The surface this nanobody covered on the antibiotic biosynthesis monooxygenase from Cytophagales had two parts: a strand mixing hydrophobic and charged side chains, and a neighbouring stretch of helices. All structures and binding outcomes here were computed, and none came from an assay.

Target sequence: MSLLLIANITAKPGCGPDLKPALLELVEAVRTEPACLLYELYESTESPDRFIMHERWPDQAGLDAHNQMPHMAAFQQKAGSLLDDVTLTKVEQ

Starting nanobody: QLQLVESGGGLVQAGGSMRLSCAASRNLEYEAMGWHRQAPGKQRELVAKIVVVLTIYADSVKGRFTISRDNTKNTVYLQMNSLKVEDTAVYYCAARDGRENREYWGQGTQVTVSS

The two are predicted to dock like this:
Amino acid sequence: MSLLLIANITAKPGCGPDLKPALLELVEAVRTEPACLLYELYESTESPDRFIMHERWPDQAGLDAHNQMPHMAAFQQKAGSLLDDVTLTKVEQ
Amino acid sequence: QLQLVESGGGLVQAGGSMRLSCAASRNLEYEAMGWHRQAPGKQRELVAKIVVVLTIYADSVKGRFTISRDNTKNTVYLQMNSLKVEDTAVYYCAARDGRENREYWGQGTQVTVSS
């Protein structure tokens, strides 16, 4: 049973252009994880400050490992101050 | 039927520290949890939010407050350091389930910072 995650990511006003490179670096790092089935970044055509991360993981253990990866902490340290909101929708498939 | 219970508020002198706790009646690891505050005569405002491992802070508290979570206890904490009189407010724990688009709120806990 795989897990689908949708992360709605909103940068602080005007910070989307700075956040995007950090998100792209995160995508590259996450795609090296053995458990990563899908990790794709989308940006809104209506706002340069809004993004979606579309993710798939094989099971909870794979997702738990992802959350513990050093590149997740590195992203928070580098870019966390650029974030205004993040919400997750997790669906089991 | 989610319940959120805050604790840890009270009176503290400016420059001091205080830790708030919010116990949830179920695991909320993948839901947004956080703290809001409302000072007398003001609108409720976000203080800090945690979503799994990501944290977001209001500019006014960044560097002084730290949000954290203990998933084994279904509890979210707000460590408040270098407190200022302006931090005086009722602090509310909140959670939002992304699938239900429904917000849950605690009863609030008073934090009073004296000069």
């Amino acid at each position: 049973m795989s897990l689908l995650l949708i992360a709605n990511i909103t940068a602080k006003p005007g910070c989307g252009p700075d956040l995007k490179p950090a998100l792209l670096e995160l995508v590259e790092a996450v795609r090296t994880e053995p458990a990563c089935l899908l990790y794709e970044l989308y940006e809104s055509t209506e706002s340069p400050d809004r993004f979606i991360m579309h993710e798939r993981w094989p099971d909870q253990a794979g997702l738990d490992a992802h959350n513990q990866m050093p590149h997740m902490a590195a992203f928070q340290q580098k870019a966390g101050s650029l974030l205004d909101d993040v919400t997750l929708t997790k669906v089991e498939q | 039927q989610l319940q959120l219970v805050e604790s840890g508020g009270g009176l503290v002198q400016a420059g001091g520290s205080m830790r708030l706790s919010c116990a949830a009646s179920r695991n909320l690891e993948y839901e947004a949890m956080g703290w809001h505050r409302q000072a007398p005569g003001k609108q409720r405002e976000l203080v800090a939010k945690i979503v799994v491992v990501l944290t977001i802070y209001a500019d006014s508290v960044k560097g002084r407050f730290t949000i954290s979570r203990d998933n084994t206890k279904n509890t979210v904490y707000l460590q408040m350091n270098s407190l200022k009189v302006e931090d005086t407010a009722v602090y509310y724990c909140a959670a939002r389930d992304g699938r239900e688009n429904r917000e849950y709120w605690g009863q609030g806990t008073q934090v009073t910072v004296s000069s």

Numbering runs sequentially along each chain rather than by an antibody scheme. Each step edited the incumbent, the best design up to that point.

## Step 1: Y30D, K49H, R96K

In the binder's CDR1, Y30 hydrogen-bonded to target Q60 and N67 and lay against L63 and K90. Binder K49 (CDR2) and R96 (CDR3) each formed a salt bridge with target D85. The predicted effect of the edits was a looser hold, and they were dropped.

D30 paired with target K90, H49 hydrogen-bonded to D85, and K96 rested on T87. The new salt bridge probably could not repay the loss of those at D85.

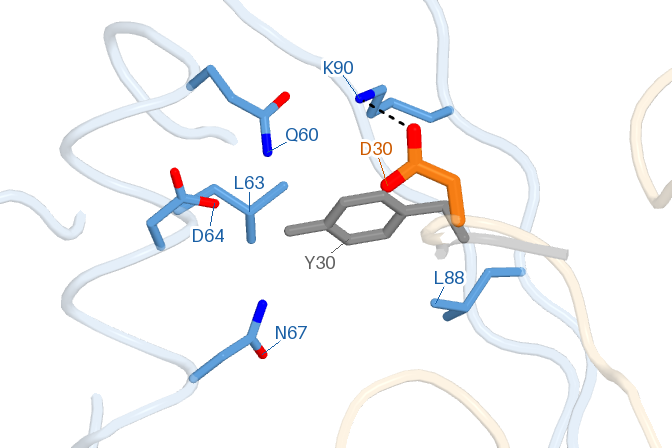
Y30D near target Q60, N67 and K90, with the old side chain gray, the new one orange and target residues blue. The close-ups each come from a single predicted structure, whose polar contacts are dashed; the text follows the consensus of the predictions, so the two can differ.

## Step 2: V51M, L54V

In CDR2, V51 sat on target V86 and L88, while L54 nestled against F75, Q76 and V86. This variant was predicted to bind the target far worse.

M51 kept the same partners, but V54 only grazed target Q76 and L83. Valine was probably too short to reach F75, though the bulkier methionine may have contributed.

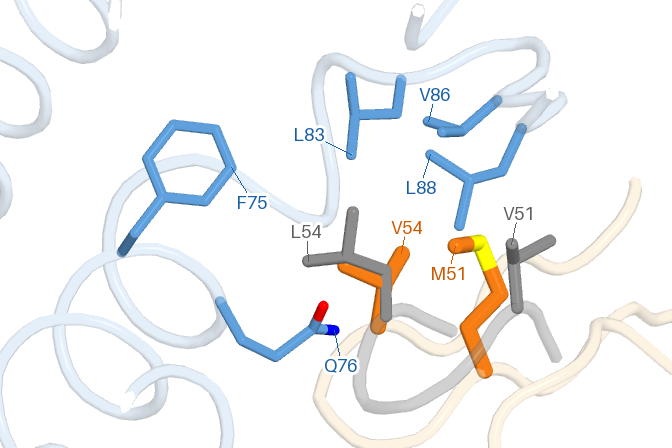
L54V and V51M beside target F75, Q76, V86 and L88.

## Step 3: T55S, I56K, G98T

In CDR2, T55 hydrogen-bonded to target Q76 through both backbone and side chain, and I56 lay along L83, D84 and D85. G98, in CDR3, brushed target L88 and T89. What these edits did to predicted binding was reduce it sharply.

No reliable bound structure emerged, so there were no new contacts to read. One plausible cause was a charge placed where isoleucine had supplied hydrophobic packing.

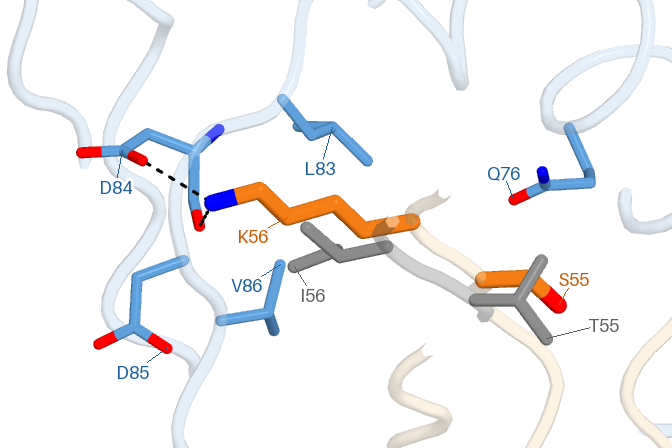
I56K and T55S with target Q76, L83, D84 and D85.

## Step 4: L54E, R96Q

Binder L54 covered target F75, Q76 and V86, and binder R96 paired with target D85. Here the edits greatly lowered computed binding.

The nanobody could not be placed with confidence. Burying a carboxylate against hydrophobic residues is costly, and glutamine cannot form a salt bridge, so either edit could have hurt.

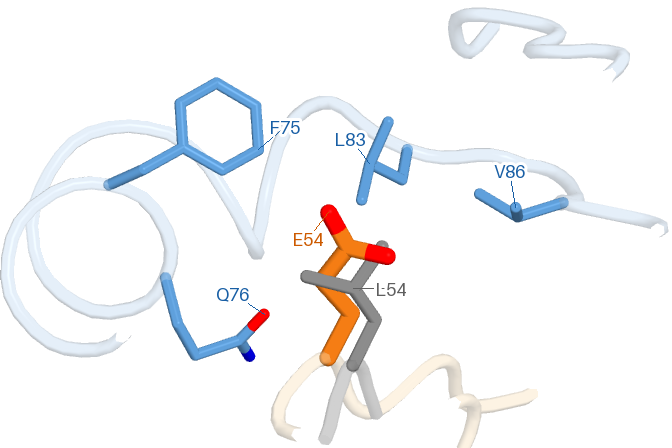
L54E with target F75, Q76, L83 and V86.

## Step 5: T55V, I56L

These edits replaced the threonine bonded to target Q76 and the isoleucine lying along target L83 to D85. The prediction was for much weaker binding than the incumbent's.

V55 kept only the backbone hydrogen bond, while L56 retained all its neighbours. The contacts hardly explained so large a drop, though leucine's different branching may have fitted poorly.

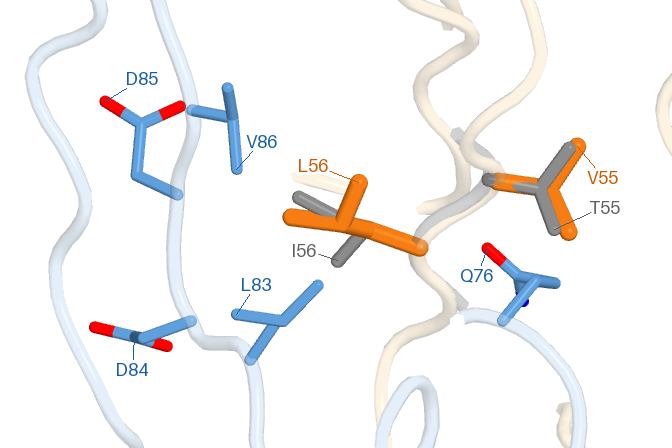
I56L and T55V beside target Q76, L83, D84 and D85.

## Step 6: T55I, G98A

Binder T55 still had its hydrogen bonds to target Q76, and G98 only skimmed target L88 and T89. The model returned improved binding, and this variant became the incumbent.

I55 kept just the backbone bond to Q76, so the hydroxyl appeared dispensable. A98 pressed on target L88 and made a backbone-to-backbone hydrogen bond with K90. Binder K49 and I56 also picked up target V86, while Y30 lost its bonds to Q60 and N67. A closer fit along the strand was the likely gain, although the edits came as a pair.

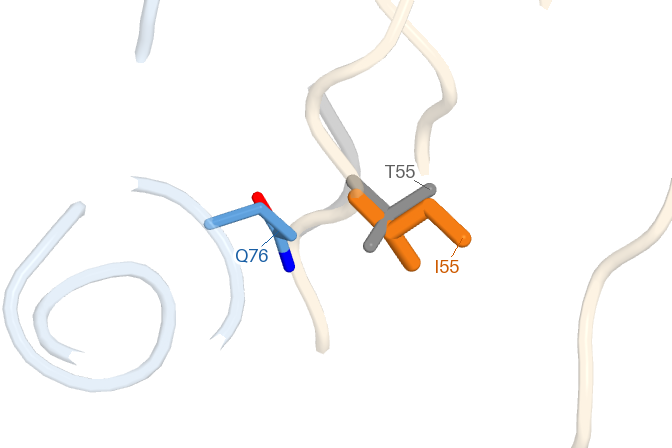
T55I beside target Q76.

## Step 7: K49N, I56K

Binder K49 now held both target D85 and the backbone of V86, and I56 spanned L83 to V86. The expected effect on the binder's hold was a severe loosening.

No dependable pose was found. Removing the salt bridge and charging the adjacent hydrophobic contact probably undermined the grip on this end of the strand.

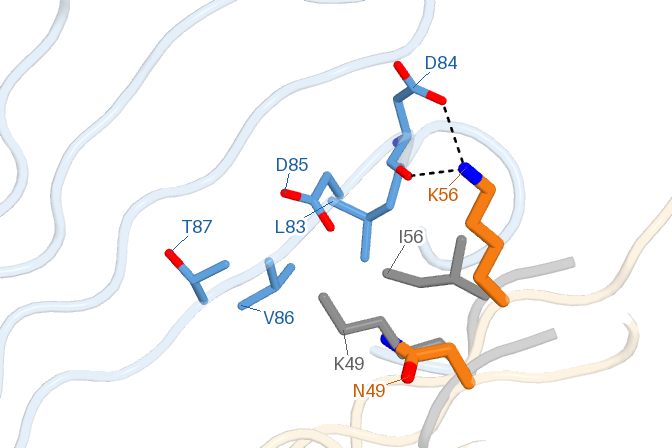
I56K and K49N with target L83, D84, D85 and V86.

## Step 8: E31D, A98G

E31, in CDR1, had no steady partner, whereas A98 touched target L88 and bonded to the backbone of K90. This variant bound the target worse in the model.

D31 likewise made no lasting contact, G98 barely reached the strand, and binder V51 lost target L88. The reversion was the likelier culprit, since glycine has no methyl to pack and leaves the backbone more flexible.

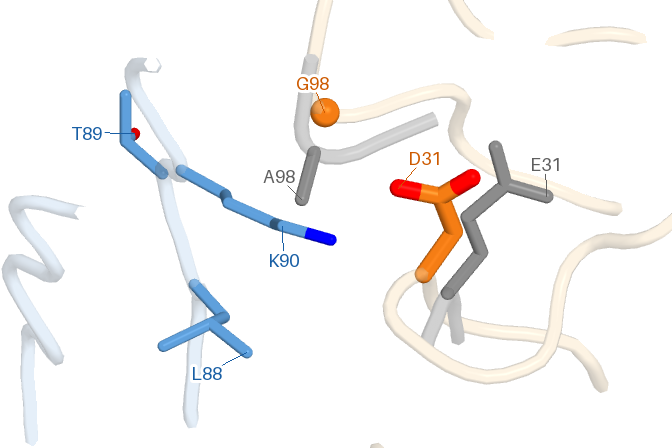
A98G and E31D near target L88, T89 and K90.

## Step 9: Y30N, L54T, N101S

Binder Y30 now leaned on target Q60, L63 and D64, hydrogen-bonding to the last. L54 occupied its patch around target F75, and N101, in CDR3, grazed T89. What the variant did to modelled binding was reduce it.

N30 kept only the bond to D64, T54 made glancing contacts that missed F75, and S101 still grazed T89. The smaller, polar side chains presumably gave up too much packing.

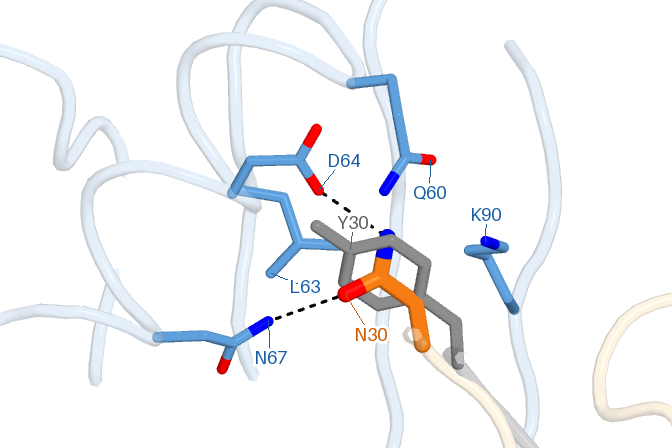
Y30N near target Q60, L63 and D64.

## Step 10: K49L, I56L

Binder K49 engaged target D85 and the V86 backbone, beside I56 on target L83 to V86. Here the two leucines lowered predicted binding steeply.

L49, unable to make either polar interaction, scarcely touched the strand. L56 lost target V86, and binder V51 and A98 both came off L88. Losing the lysine may have loosened the whole strand contact, but I56L had now featured in two large drops.

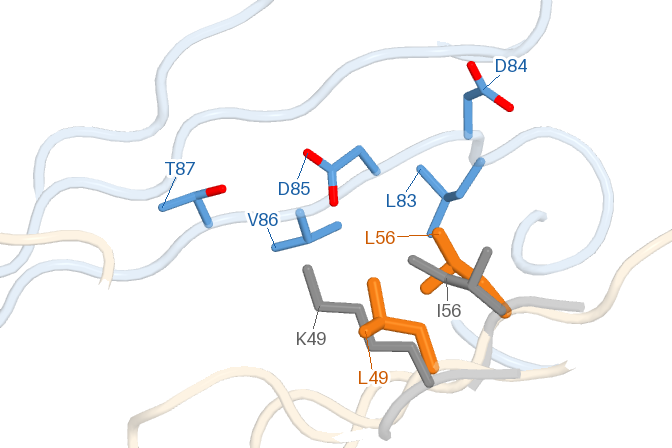
I56L and K49L beside target L83, D84, D85 and V86.

## Step 11: L54N, Y57Q

In CDR2, L54 rested on target F75, Q76 and V86, and Y57 just reached K12. The computed call was weakened binding relative to the incumbent.

N54 hydrogen-bonded to target Q76 and touched L83, but left F75 and V86. Q57 had no steady contact, and binder K49 lost its bond to the V86 backbone. A polar bond seemed a poor exchange for leucine's hydrophobic burial.

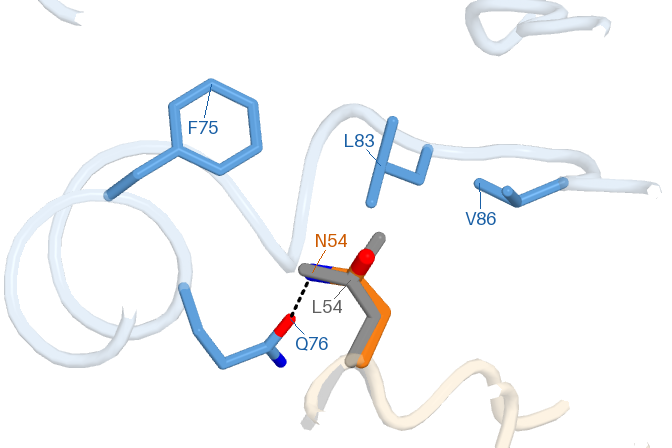
L54N beside target F75, Q76, L83 and V86.

## Step 12: L28G, N101Q

L28, in CDR1, had no regular contact with the target, and N101 only brushed target T89. The model indicated improved binding, so both edits passed into the incumbent.

G28 also lacked a partner, but Q101 settled on T89. Binder E31 gained target L88, while Y30 let go of L63 and D64. Glutamine's extra reach may have helped, and glycine may have let CDR1 rearrange, but their shares could not be separated.

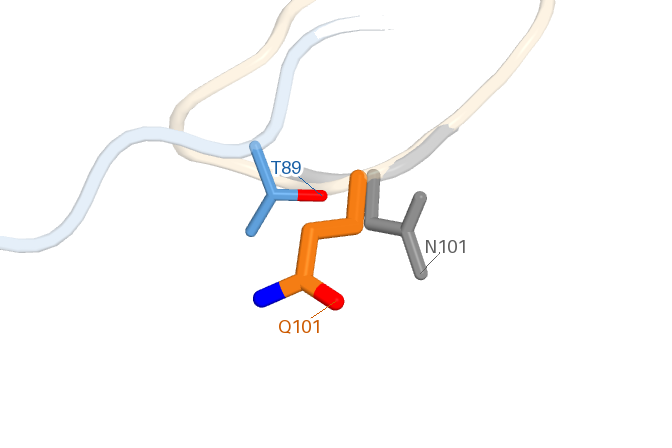
N101Q beside target T89.

## Step 13: E29G, V52G

By now E29, in CDR1, formed a salt bridge with target K90, and V52, in CDR2, touched N67. Removing both side chains gave a looser predicted hold.

Neither glycine kept a steady contact. Binder E31 took over the pairing with K90, apparently without making up for the losses.

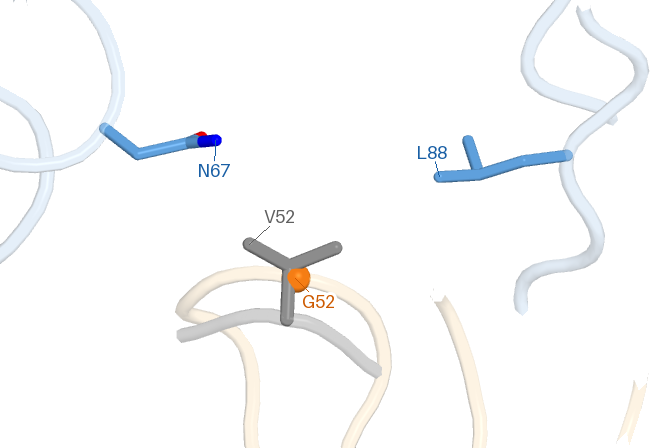
V52G near target N67 and L88.

## Step 14: E31V, A98E

Binder E31 lay on target L88, and A98 fitted against L88 and T89 while bonding to the K90 backbone. This variant was expected to bind the target worse.

V31 kept L88. E98 formed a salt bridge with K90 but gave up the backbone bond and the contacts with L88 and T89. Binder R96 and Q101 also lost packing on the strand, suggesting that glutamate unseated CDR3.

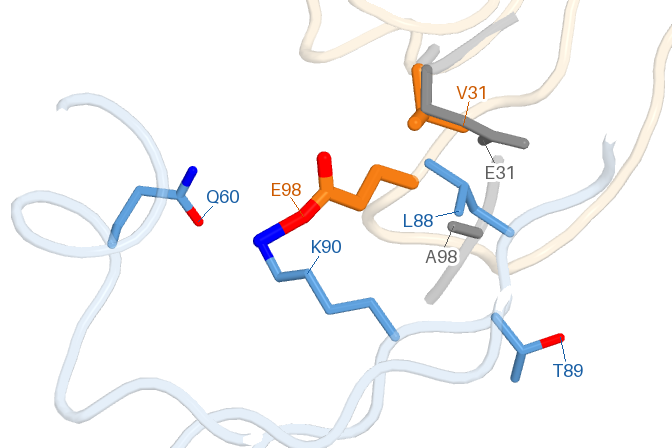
A98E and E31V near target L88, T89 and K90.

## Step 15: E31D, D97S, E100I

Binder E31 touched target L88, while D97 and E100, in CDR3, had no stable partners on the target. What these edits did to predicted binding was improve it, and the variant became the incumbent.

D31 stayed on L88, and S97 and I100 remained without steady contacts. Binder K49 lost its bond to target V86, and R99 left K90. The contacts did not explain the gain, though shedding two negative charges might have suited a strand bearing D84, D85 and E92.

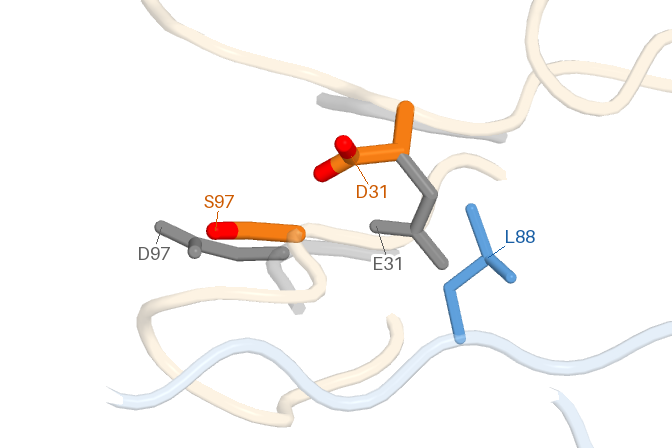
E31D and D97S with target L88.

## Step 16: Y57Q, A98Q

The backbone of binder Y57 now hydrogen-bonded to target K12, and A98 kept its seat on target L88 to K90. Here the glutamines lowered modelled binding and were discarded.

Both backbone bonds survived, and Q98 even added packing against K90, so the contacts offered no clear cause. Crowding at position 98 or loss of the aromatic ring was possible.

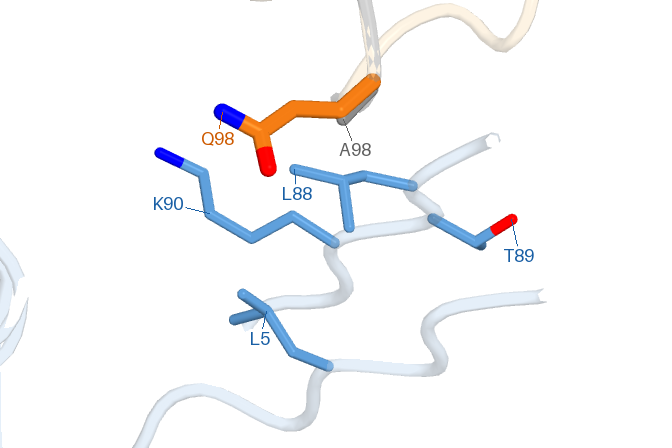
A98Q near target L5, L88, T89 and K90.

## The resulting design

The best design came from step 15 and carried L28G, E31D, T55I, D97S, G98A, E100I and N101Q. It was predicted to bind far better than the start, with a confidently modelled interface.

Final nanobody: QLQLVESGGGLVQAGGSMRLSCAASRNGEYDAMGWHRQAPGKQRELVAKIVVVLIIYADSVKGRFTISRDNTKNTVYLQMNSLKVEDTAVYYCAARSARIQREYWGQGTQVTVSS

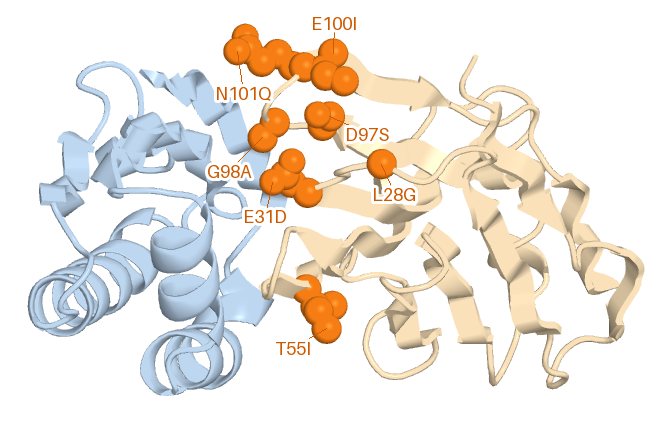
The final complex, with the target pale blue, the binder pale orange and side chains that differ from the start as orange spheres.

## What this target wants

The predictions favored a binder that followed the target strand from D84 to K90, with CDR2 also reaching the helices. In CDR2, that meant leucine at 54 against target F75 and V86, isoleucine at 56 along L83 to D85, and lysine at 49 paired with D85. Binder valines 51 to 53 added packing, and position 55 could be hydrophobic while its backbone held target Q76.

In CDR3, the favored designs had a small alanine at 98, close enough to bond to the target's K90 backbone, glutamine at 101 on T89, and fewer acidic residues. Binder E29 and framework D59 added salt bridges to target K90 and K12, respectively.

The predictions argued against shorter or polar residues at binder position 54, lysine or leucine at 56, replacing K49, and either glycine or larger side chains at 98. Because every step combined edits, each of these preferences remained an inference.